Interviewer: What surface does this antibody Fv cover on its target, the archaeal chemotaxis protein CheY?

The target sequence is: MAKILVVDDSFEDLSAIKQALVKEKHVVTTATNGAQALDVVKATTFDLILLDIKMPTLSGYDLFRLLKEKLNGRTKIVFISIVPKGEVDGSGISGFIQKPFSQKSLADGVKKALGNK

The starting design is: VH: DVQLQESGPSLVKPSQTLSLTCSVTGDSIRRGYWSWIRKFPGNRLEYMGYVFYGEDTHYNPSLKSRISITRDTSKNQYYLDLNSVTTEDTATYYCANLSRDYWGQGTLVTVSA VL: DIVLTQSPATLSVTPGNSVSLSCRASQSISELLHWYQQKSHESPRLLIKYADILESGIPSRFSGSGSGTDFTLSINSVETEDFGMYFCQQALGRLVTFGGGTKLEIK

Predicted starting complex, target first:
Amino acid sequence: MAKILVVDDSFEDLSAIKQALVKEKHVVTTATNGAQALDVVKATTFDLILLDIKMPTLSGYDLFRLLKEKLNGRTKIVFISIVPKGEVDGSGISGFIQKPFSQKSLADGVKKALGNK
Amino acid sequence: DVQLQESGPSLVKPSQTLSLTCSVTGDSIRRGYWSWIRKFPGNRLEYMGYVFYGEDTHYNPSLKSRISITRDTSKNQYYLDLNSVTTEDTATYYCANLSRDYWGQGTLVTVSA
Amino acid sequence: DIVLTQSPATLSVTPGNSVSLSCRASQSISELLHWYQQKSHESPRLLIKYADILESGIPSRFSGSGSGTDFTLSINSVETEDFGMYFCQQALGRLVTFGGGTKLEIK
């Protein structure tokens, strides 16, 4: 059981991810953009953040770094993306989940990230 | 070093399609967000849209019925097509990757009879 | 839609003096604001990202501040190469908009 923040600009993806994680008995908070994500992490602590940010001005890596500065290092951060893992800069992330995902692949990716380190 | 270079006509007649090419050297357009931005007389900037991995696109709603952004990864080029132009489309057009702070030098396109 | 209002429209300054440029958002955007410079006959250049993070290679005389709706770009001891246009840009997801710009010119 973990407190998880999911950040994604797609309502459909947020709903699907939330439903899958609640089925695994996690407590899920959602955010539709980077501003909401930054505001939420100021007010609430999380065990894990799942990020899928489509930001043509800055990549999800820059938001990841900004979040990491605010979190002081204990929260796990996992990218969830349509971009293949080989195309993603993995420096400093706790895991990666490829879209499209199944219930199993999402659950396994979350379990792996929460068990790392 | 990365360079972005706009090319295409400098003069387009009203009701025609404005077509521009962005040629990219020094980096691959296969990754990232590749955008078009225009600057009107009077220095107002307008974000027009992007093309992304898997040909995923997003367009400014004010342009949605008129704009198409495509790419050819084998040529490392991406393109702007703006249909049914009017004199209000006269602007300097930039290709850009905002997340990497890549900008072309800009090309002035005048729409005039 | 999020409107970014920059003020003043034009700012005249003698080199060596310090200035501040304002950007106001029509609704809270947290820290998701970027600042660009565009000099005459050049393309825009990123100066400040996420309200207060100085982009690599940008002189330390530039700084940014603010959160929510009110944001400021400060230039300490303006140099002659700093004259030109300055734009703020909101950075919420795929929705990109720019402010109307501030022209920094020699007094």

Designer: It covers the target's loop from K54 to S59, flanked on one side by helices bearing A35, L38, L66 and K70, and on the other by V83, P84 and E87. All structures and binding effects here are computed, not measured. Binder residues are marked heavy or light, and numbering runs sequentially along each chain.

Interviewer: Does the heavy F52E + heavy G54K variant retain less affinity than the starting design, our first reference?

Designer: Yes, it is predicted to retain less. Heavy F52 rests against target V83, while heavy G54 has no steady partner. The variant cannot be placed reliably, so contacts cannot explain the loss.

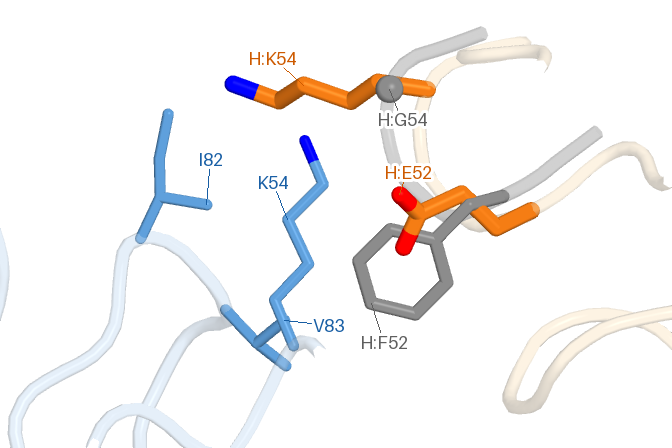
Heavy F52E + heavy G54K, with old side chains gray, new ones orange, and target K54, I82 and V83 blue. In every panel, a dashed line is a polar contact in that particular model; the text follows the consensus of the predictions, so the two can differ.

Interviewer: How does light L92N + light R94Q affect recognition of the target?

Designer: Predicted recognition improves, and this becomes the reference. Light N92 keeps leucine's contact with target A35, adds a hydrogen bond to its backbone and reaches N33. Light Q94 lies against target P56, giving up arginine's salt bridge to D9 and backbone bond to K54, but also removing a positive charge beside that lysine. Either the new bond or reduced repulsion may help.

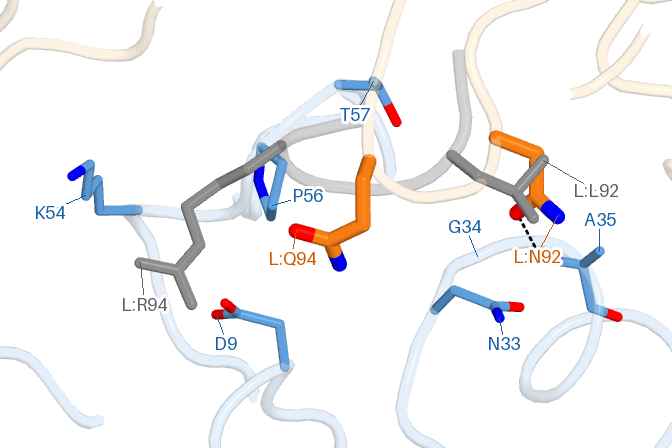
Light L92N + light R94Q with target D9, N33, A35, K54 and P56.

Interviewer: Up, down, or flat: binding after heavy F52E + light I53K?

Designer: Up, in the prediction, and both substitutions carry forward. Light I53 only grazes target E69, whereas lysine forms a salt bridge with it. Heavy E52 loses phenylalanine's contact with target V83 but stays against the positive K54. Better charge matching is plausible at both sites, though their shares are unknown.

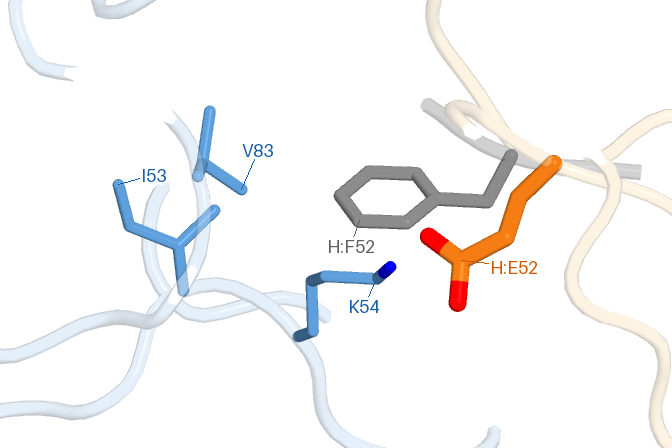
Heavy F52E with target I53, K54 and V83.

Interviewer: If we swap in heavy E52R + heavy D56G, does the binder hold on any differently?

Designer: Yes, its modelled hold loosens. Heavy R52 shifts from target K54 to I82, and glycine removes the salt bridge from heavy D56 to target K54. Stripping the acids from around that lysine probably costs more than new light-chain contacts with target D62 return.

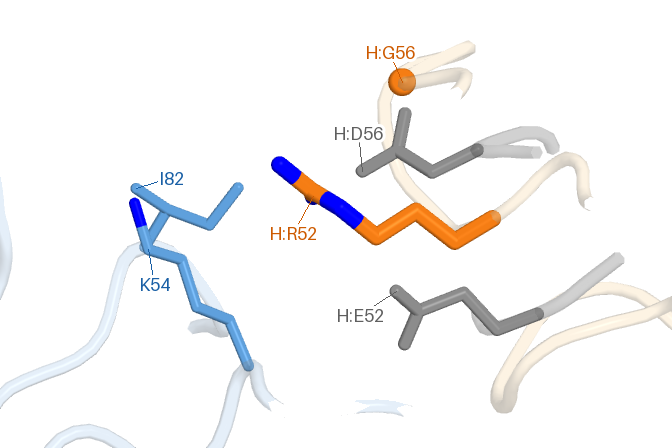
Heavy E52R + heavy D56G with target K54 and I82.

Interviewer: Does heavy Y50V + light S30Y weaken the interaction?

Designer: Yes, the predicted interaction weakens greatly. In the reference, heavy Y50 skims the target's central loop, and light S30 touches target A35 and hydrogen-bonds to D39. Tyrosine may be too bulky for the serine's place, but the variant has no dependable bound structure to check.

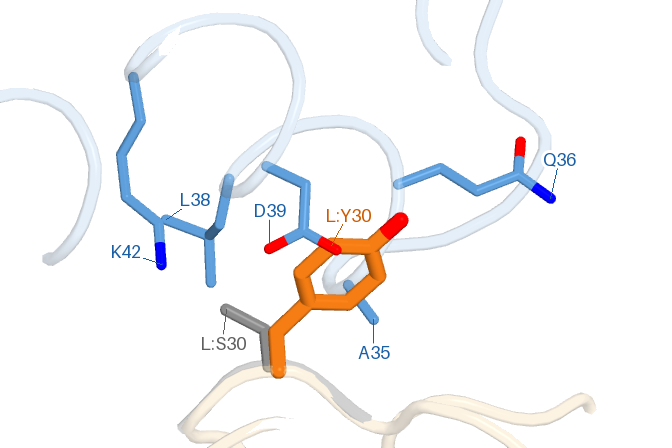
Light S30Y, laid onto the reference's pose, with target A35, L38, D39 and K42.

Interviewer: Does heavy Y33V + heavy Y53H retain less affinity than the reference?

Designer: Yes, computed affinity falls. Heavy Y33 hydrogen-bonds to the target's M55 backbone and lies along T57 and S59, while valine merely brushes P56. Heavy H53 loses the tyrosine's packing against target P84 and E87. Both replacements may be too short.

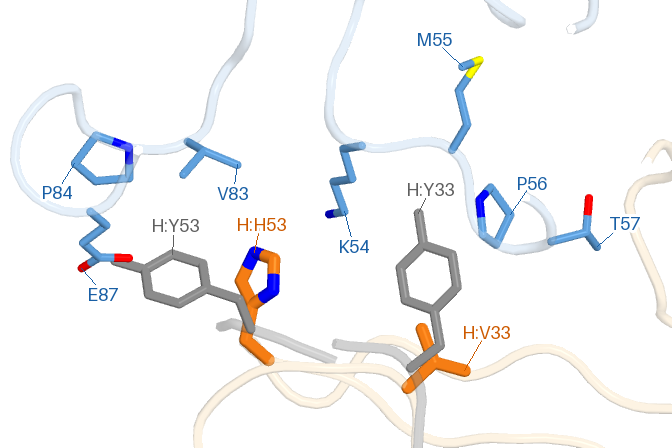
Heavy Y33V + heavy Y53H with target K54, M55, P56, P84 and E87.

Interviewer: What does light S28T + light I29L do to recognition?

Designer: Predicted recognition suffers badly, and no trustworthy placement emerges. Both original residues only graze the target around A35, so their contacts do not explain why such conservative substitutions cost so much.

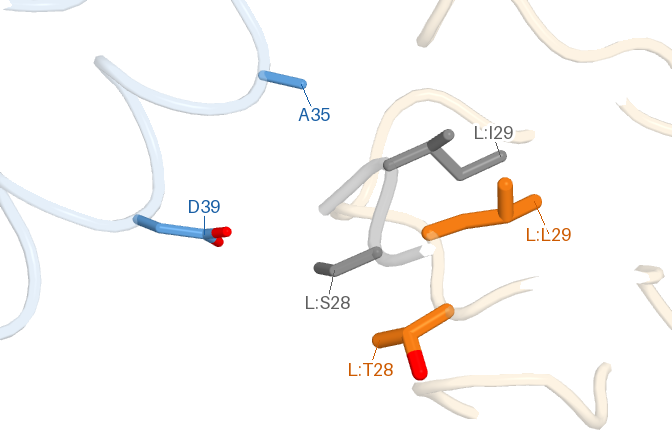
Light S28T + light I29L with target A35 and D39.

Interviewer: Is binding up, down, or flat after light I29S + light G93N?

Designer: Down, as modelled. Light position 29 stays marginal to the interface, but light N93 loses glycine's backbone hydrogen bond to target T57. Glycine may permit a loop shape that asparagine disfavours, although the other substitution could also matter.

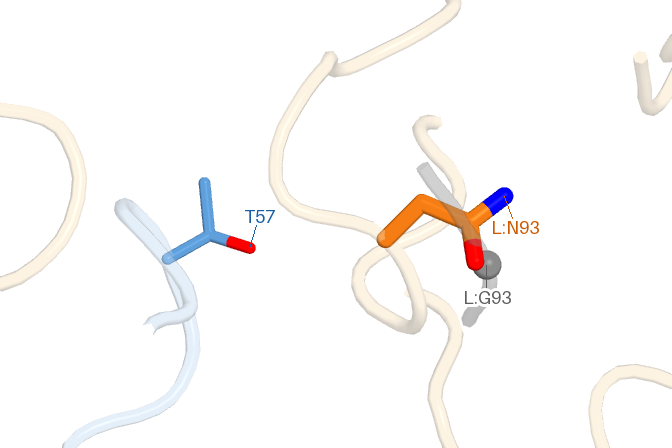
Light G93N with target T57.

Interviewer: With light A91R + light Q94M, does the binder hold on any differently?

Designer: Not really; the predicted hold is about the same, and the reference stays. Both original residues touch the central loop only lightly. Light R91 gains a backbone hydrogen bond to target T57 and light M94 settles against target P56, without evident benefit.

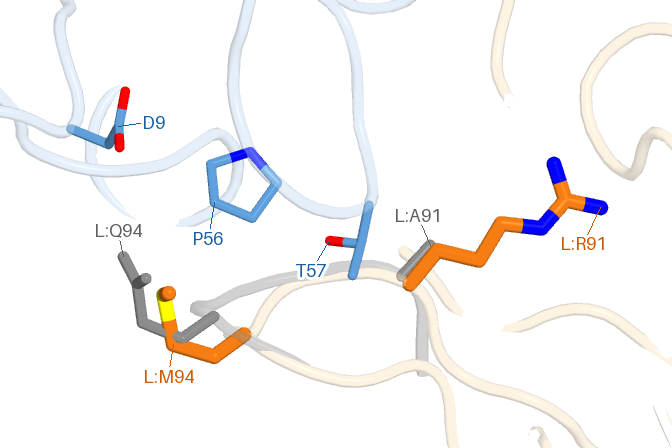
Light A91R + light Q94M with target D9, P56 and T57.

Interviewer: Does light Y50T + light A91F weaken the interaction?

Designer: Yes, it is expected to. Light T50 keeps contact with target L66 and adds L58, while light F91 presses against target T57 and L58. However, light S30 loses its bond to target D39, and heavy Y53 its backbone bond to target K54. The added packing may disturb the fit elsewhere.

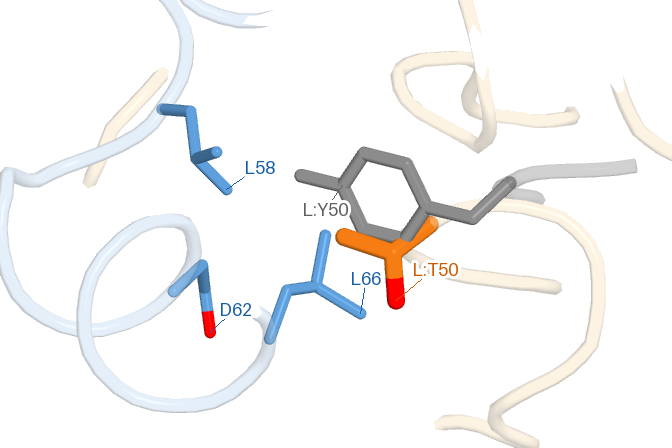
Light Y50T with target L58, D62 and L66.

Interviewer: Does the heavy R30N + light N92S variant retain less affinity?

Designer: Yes, far less is predicted. Heavy N30 loses the salt bridge to target E87. Light N92 hydrogen-bonds to target N33 and the backbone of G34 and A35, and the shorter serine keeps none of these bonds. Either loss could account for the drop.

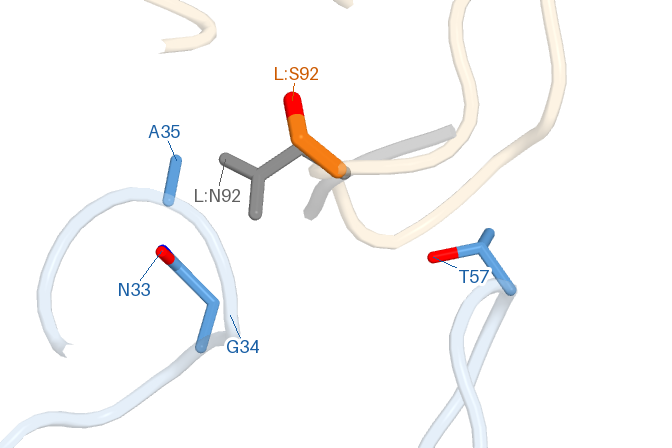
Light N92S with target N33, G34, A35 and T57.

Interviewer: How does recognition respond to light E31Q + light K53V?

Designer: Modelled recognition suffers. At light position 31, a salt bridge to target K70 becomes a neutral hydrogen bond, and light V53 loses the bridge to target E69. This suggests that the adjacent target charges each favour an oppositely charged partner.

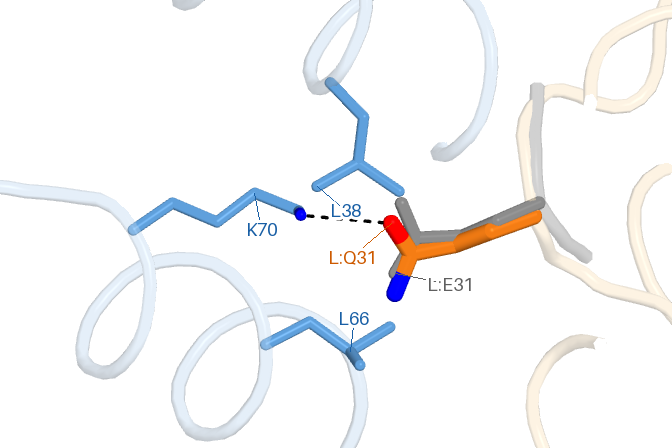
Light E31Q with target L38, L66 and K70.

Interviewer: Up, down, or flat after light S28F + light Y50M?

Designer: Sharply down, by prediction. Light F28 now leans on target A35, and light M50 touches target D62 as well as L66. Meanwhile, light S30 loses its bond to target D39. That also happens in a milder variant, so the size of this drop remains unexplained.

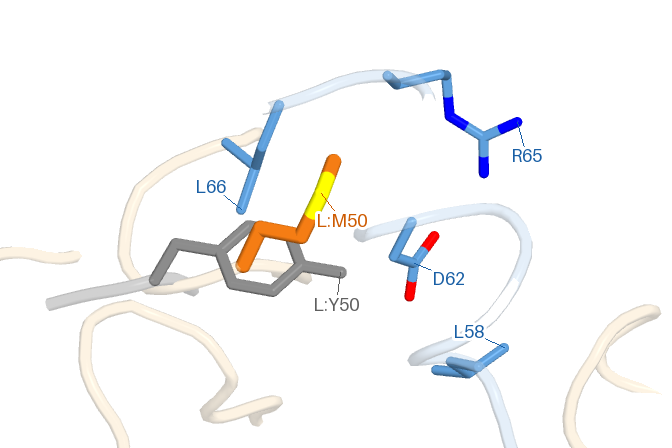
Light Y50M with target L58, D62, R65 and L66.

Interviewer: If we swap in light K53I + light N92H, does the hold change?

Designer: Yes, the binder is predicted to lose much of its hold, and its position becomes uncertain. The substitutions remove the lysine paired with target E69 and the amide bonded to target N33, G34 and A35. A histidine ring may be unable to reproduce that geometry, but its effect is not isolated.

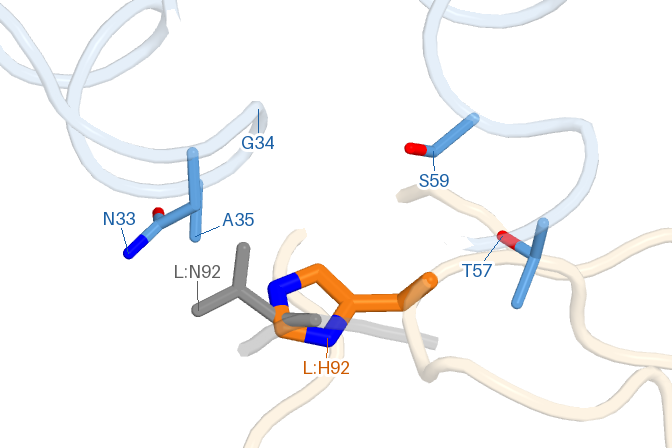
Light N92H with target N33, G34 and A35.

Interviewer: Does light A91S + light V96R weaken the interaction?

Designer: No, the computed interaction tightens, making this the reference. Local contacts hardly change: light S91 still skims target T57 and L58, and light R96 meets target T57 as valine does. Elsewhere, heavy Y33 and heavy Y50 gain bonds to the target backbone at S59 and T57 respectively, and heavy E52 forms a salt bridge with target K54. The benefit may therefore come from how the heavy chain sits.

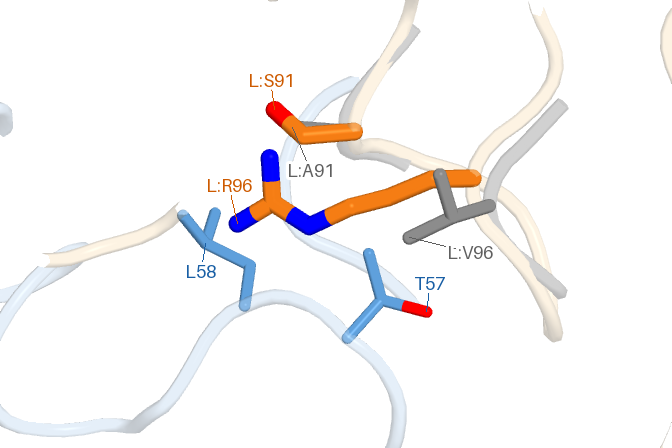
Light A91S + light V96R with target T57 and L58.

Interviewer: Does heavy R31N + light S28H retain less affinity than that reference?

Designer: Yes, predicted affinity is much lower. Heavy R31 lies against target E87 and bonds to its backbone, whereas asparagine scarcely reaches it. Light H28 gains a hydrogen bond to target D39, but light S30 loses its own, so that gain may be only an exchange.

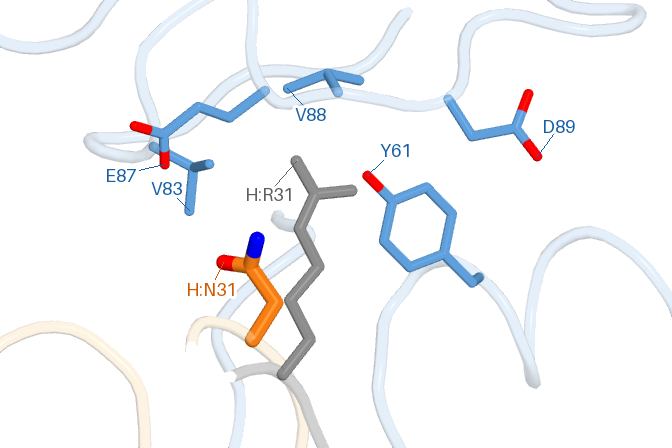
Heavy R31N with target V83, E87, V88 and D89.

Interviewer: What is the effect of heavy Y33F + heavy S99P on recognition?

Designer: Recognition is predicted to suffer. Heavy F33 lies broadly along the target loop but lacks the hydroxyl that bonds to the backbone of M55 and S59. Packing seems a poor replacement, though heavy P99, which like serine hardly touches the target, might also constrain its own loop.

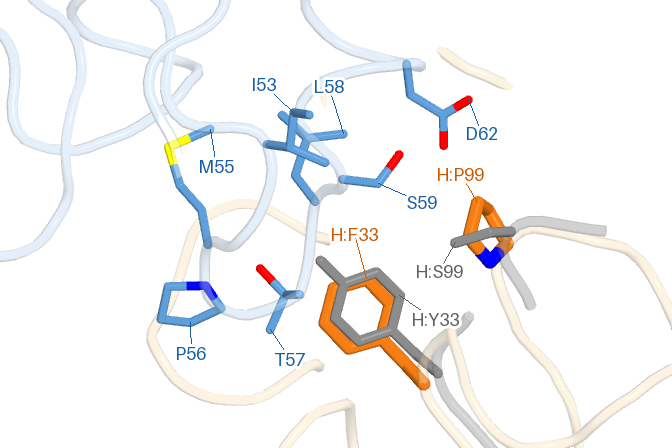
Heavy Y33F + heavy S99P with target M55, T57, S59 and D62.

Interviewer: Which design comes out best overall?

Designer: The one carrying heavy F52E + light I53K + light A91S + light L92N + light R94Q + light V96R, which is predicted to bind far better than the start.

Its sequence is: VH: DVQLQESGPSLVKPSQTLSLTCSVTGDSIRRGYWSWIRKFPGNRLEYMGYVEYGEDTHYNPSLKSRISITRDTSKNQYYLDLNSVTTEDTATYYCANLSRDYWGQGTLVTVSA VL: DIVLTQSPATLSVTPGNSVSLSCRASQSISELLHWYQQKSHESPRLLIKYADKLESGIPSRFSGSGSGTDFTLSINSVETEDFGMYFCQQSNGQLRTFGGGTKLEIK

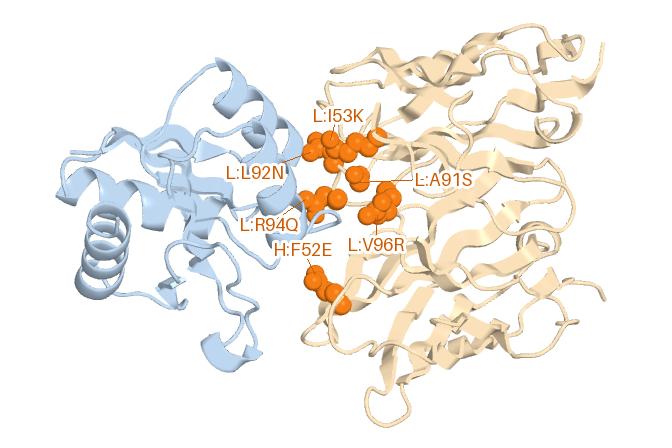
The whole final complex, with the target pale blue, the binder pale orange and side chains that differ from the start as orange spheres.

Interviewer: What does this target want from a binder?

Designer: The predictions favour hydrogen bonds to its exposed backbone, surrounded by matched charges. Along the target's central loop, that means tyrosines at heavy 33 and 50, with the backbone of light G93 and light Q94 meeting target T57. Light S91 and light R96 are favoured as a pair. Beside target G34 and A35, the preference is for an amide at light 92, with light L32 providing nonpolar contact and the small, polar light S30 reaching target D39.

For charge, they favour acids at heavy 52 and 56 around target K54, arginines at heavy 30 and 31 by target E87, light K53 opposite target E69, and light E31 opposite target K70.

They disfavour removing those partners, trading hydrogen bonds for bulk, and altering light positions 28 to 30, where every variant fares worse. Because the substitutions come in pairs, each single-position preference remains an inference.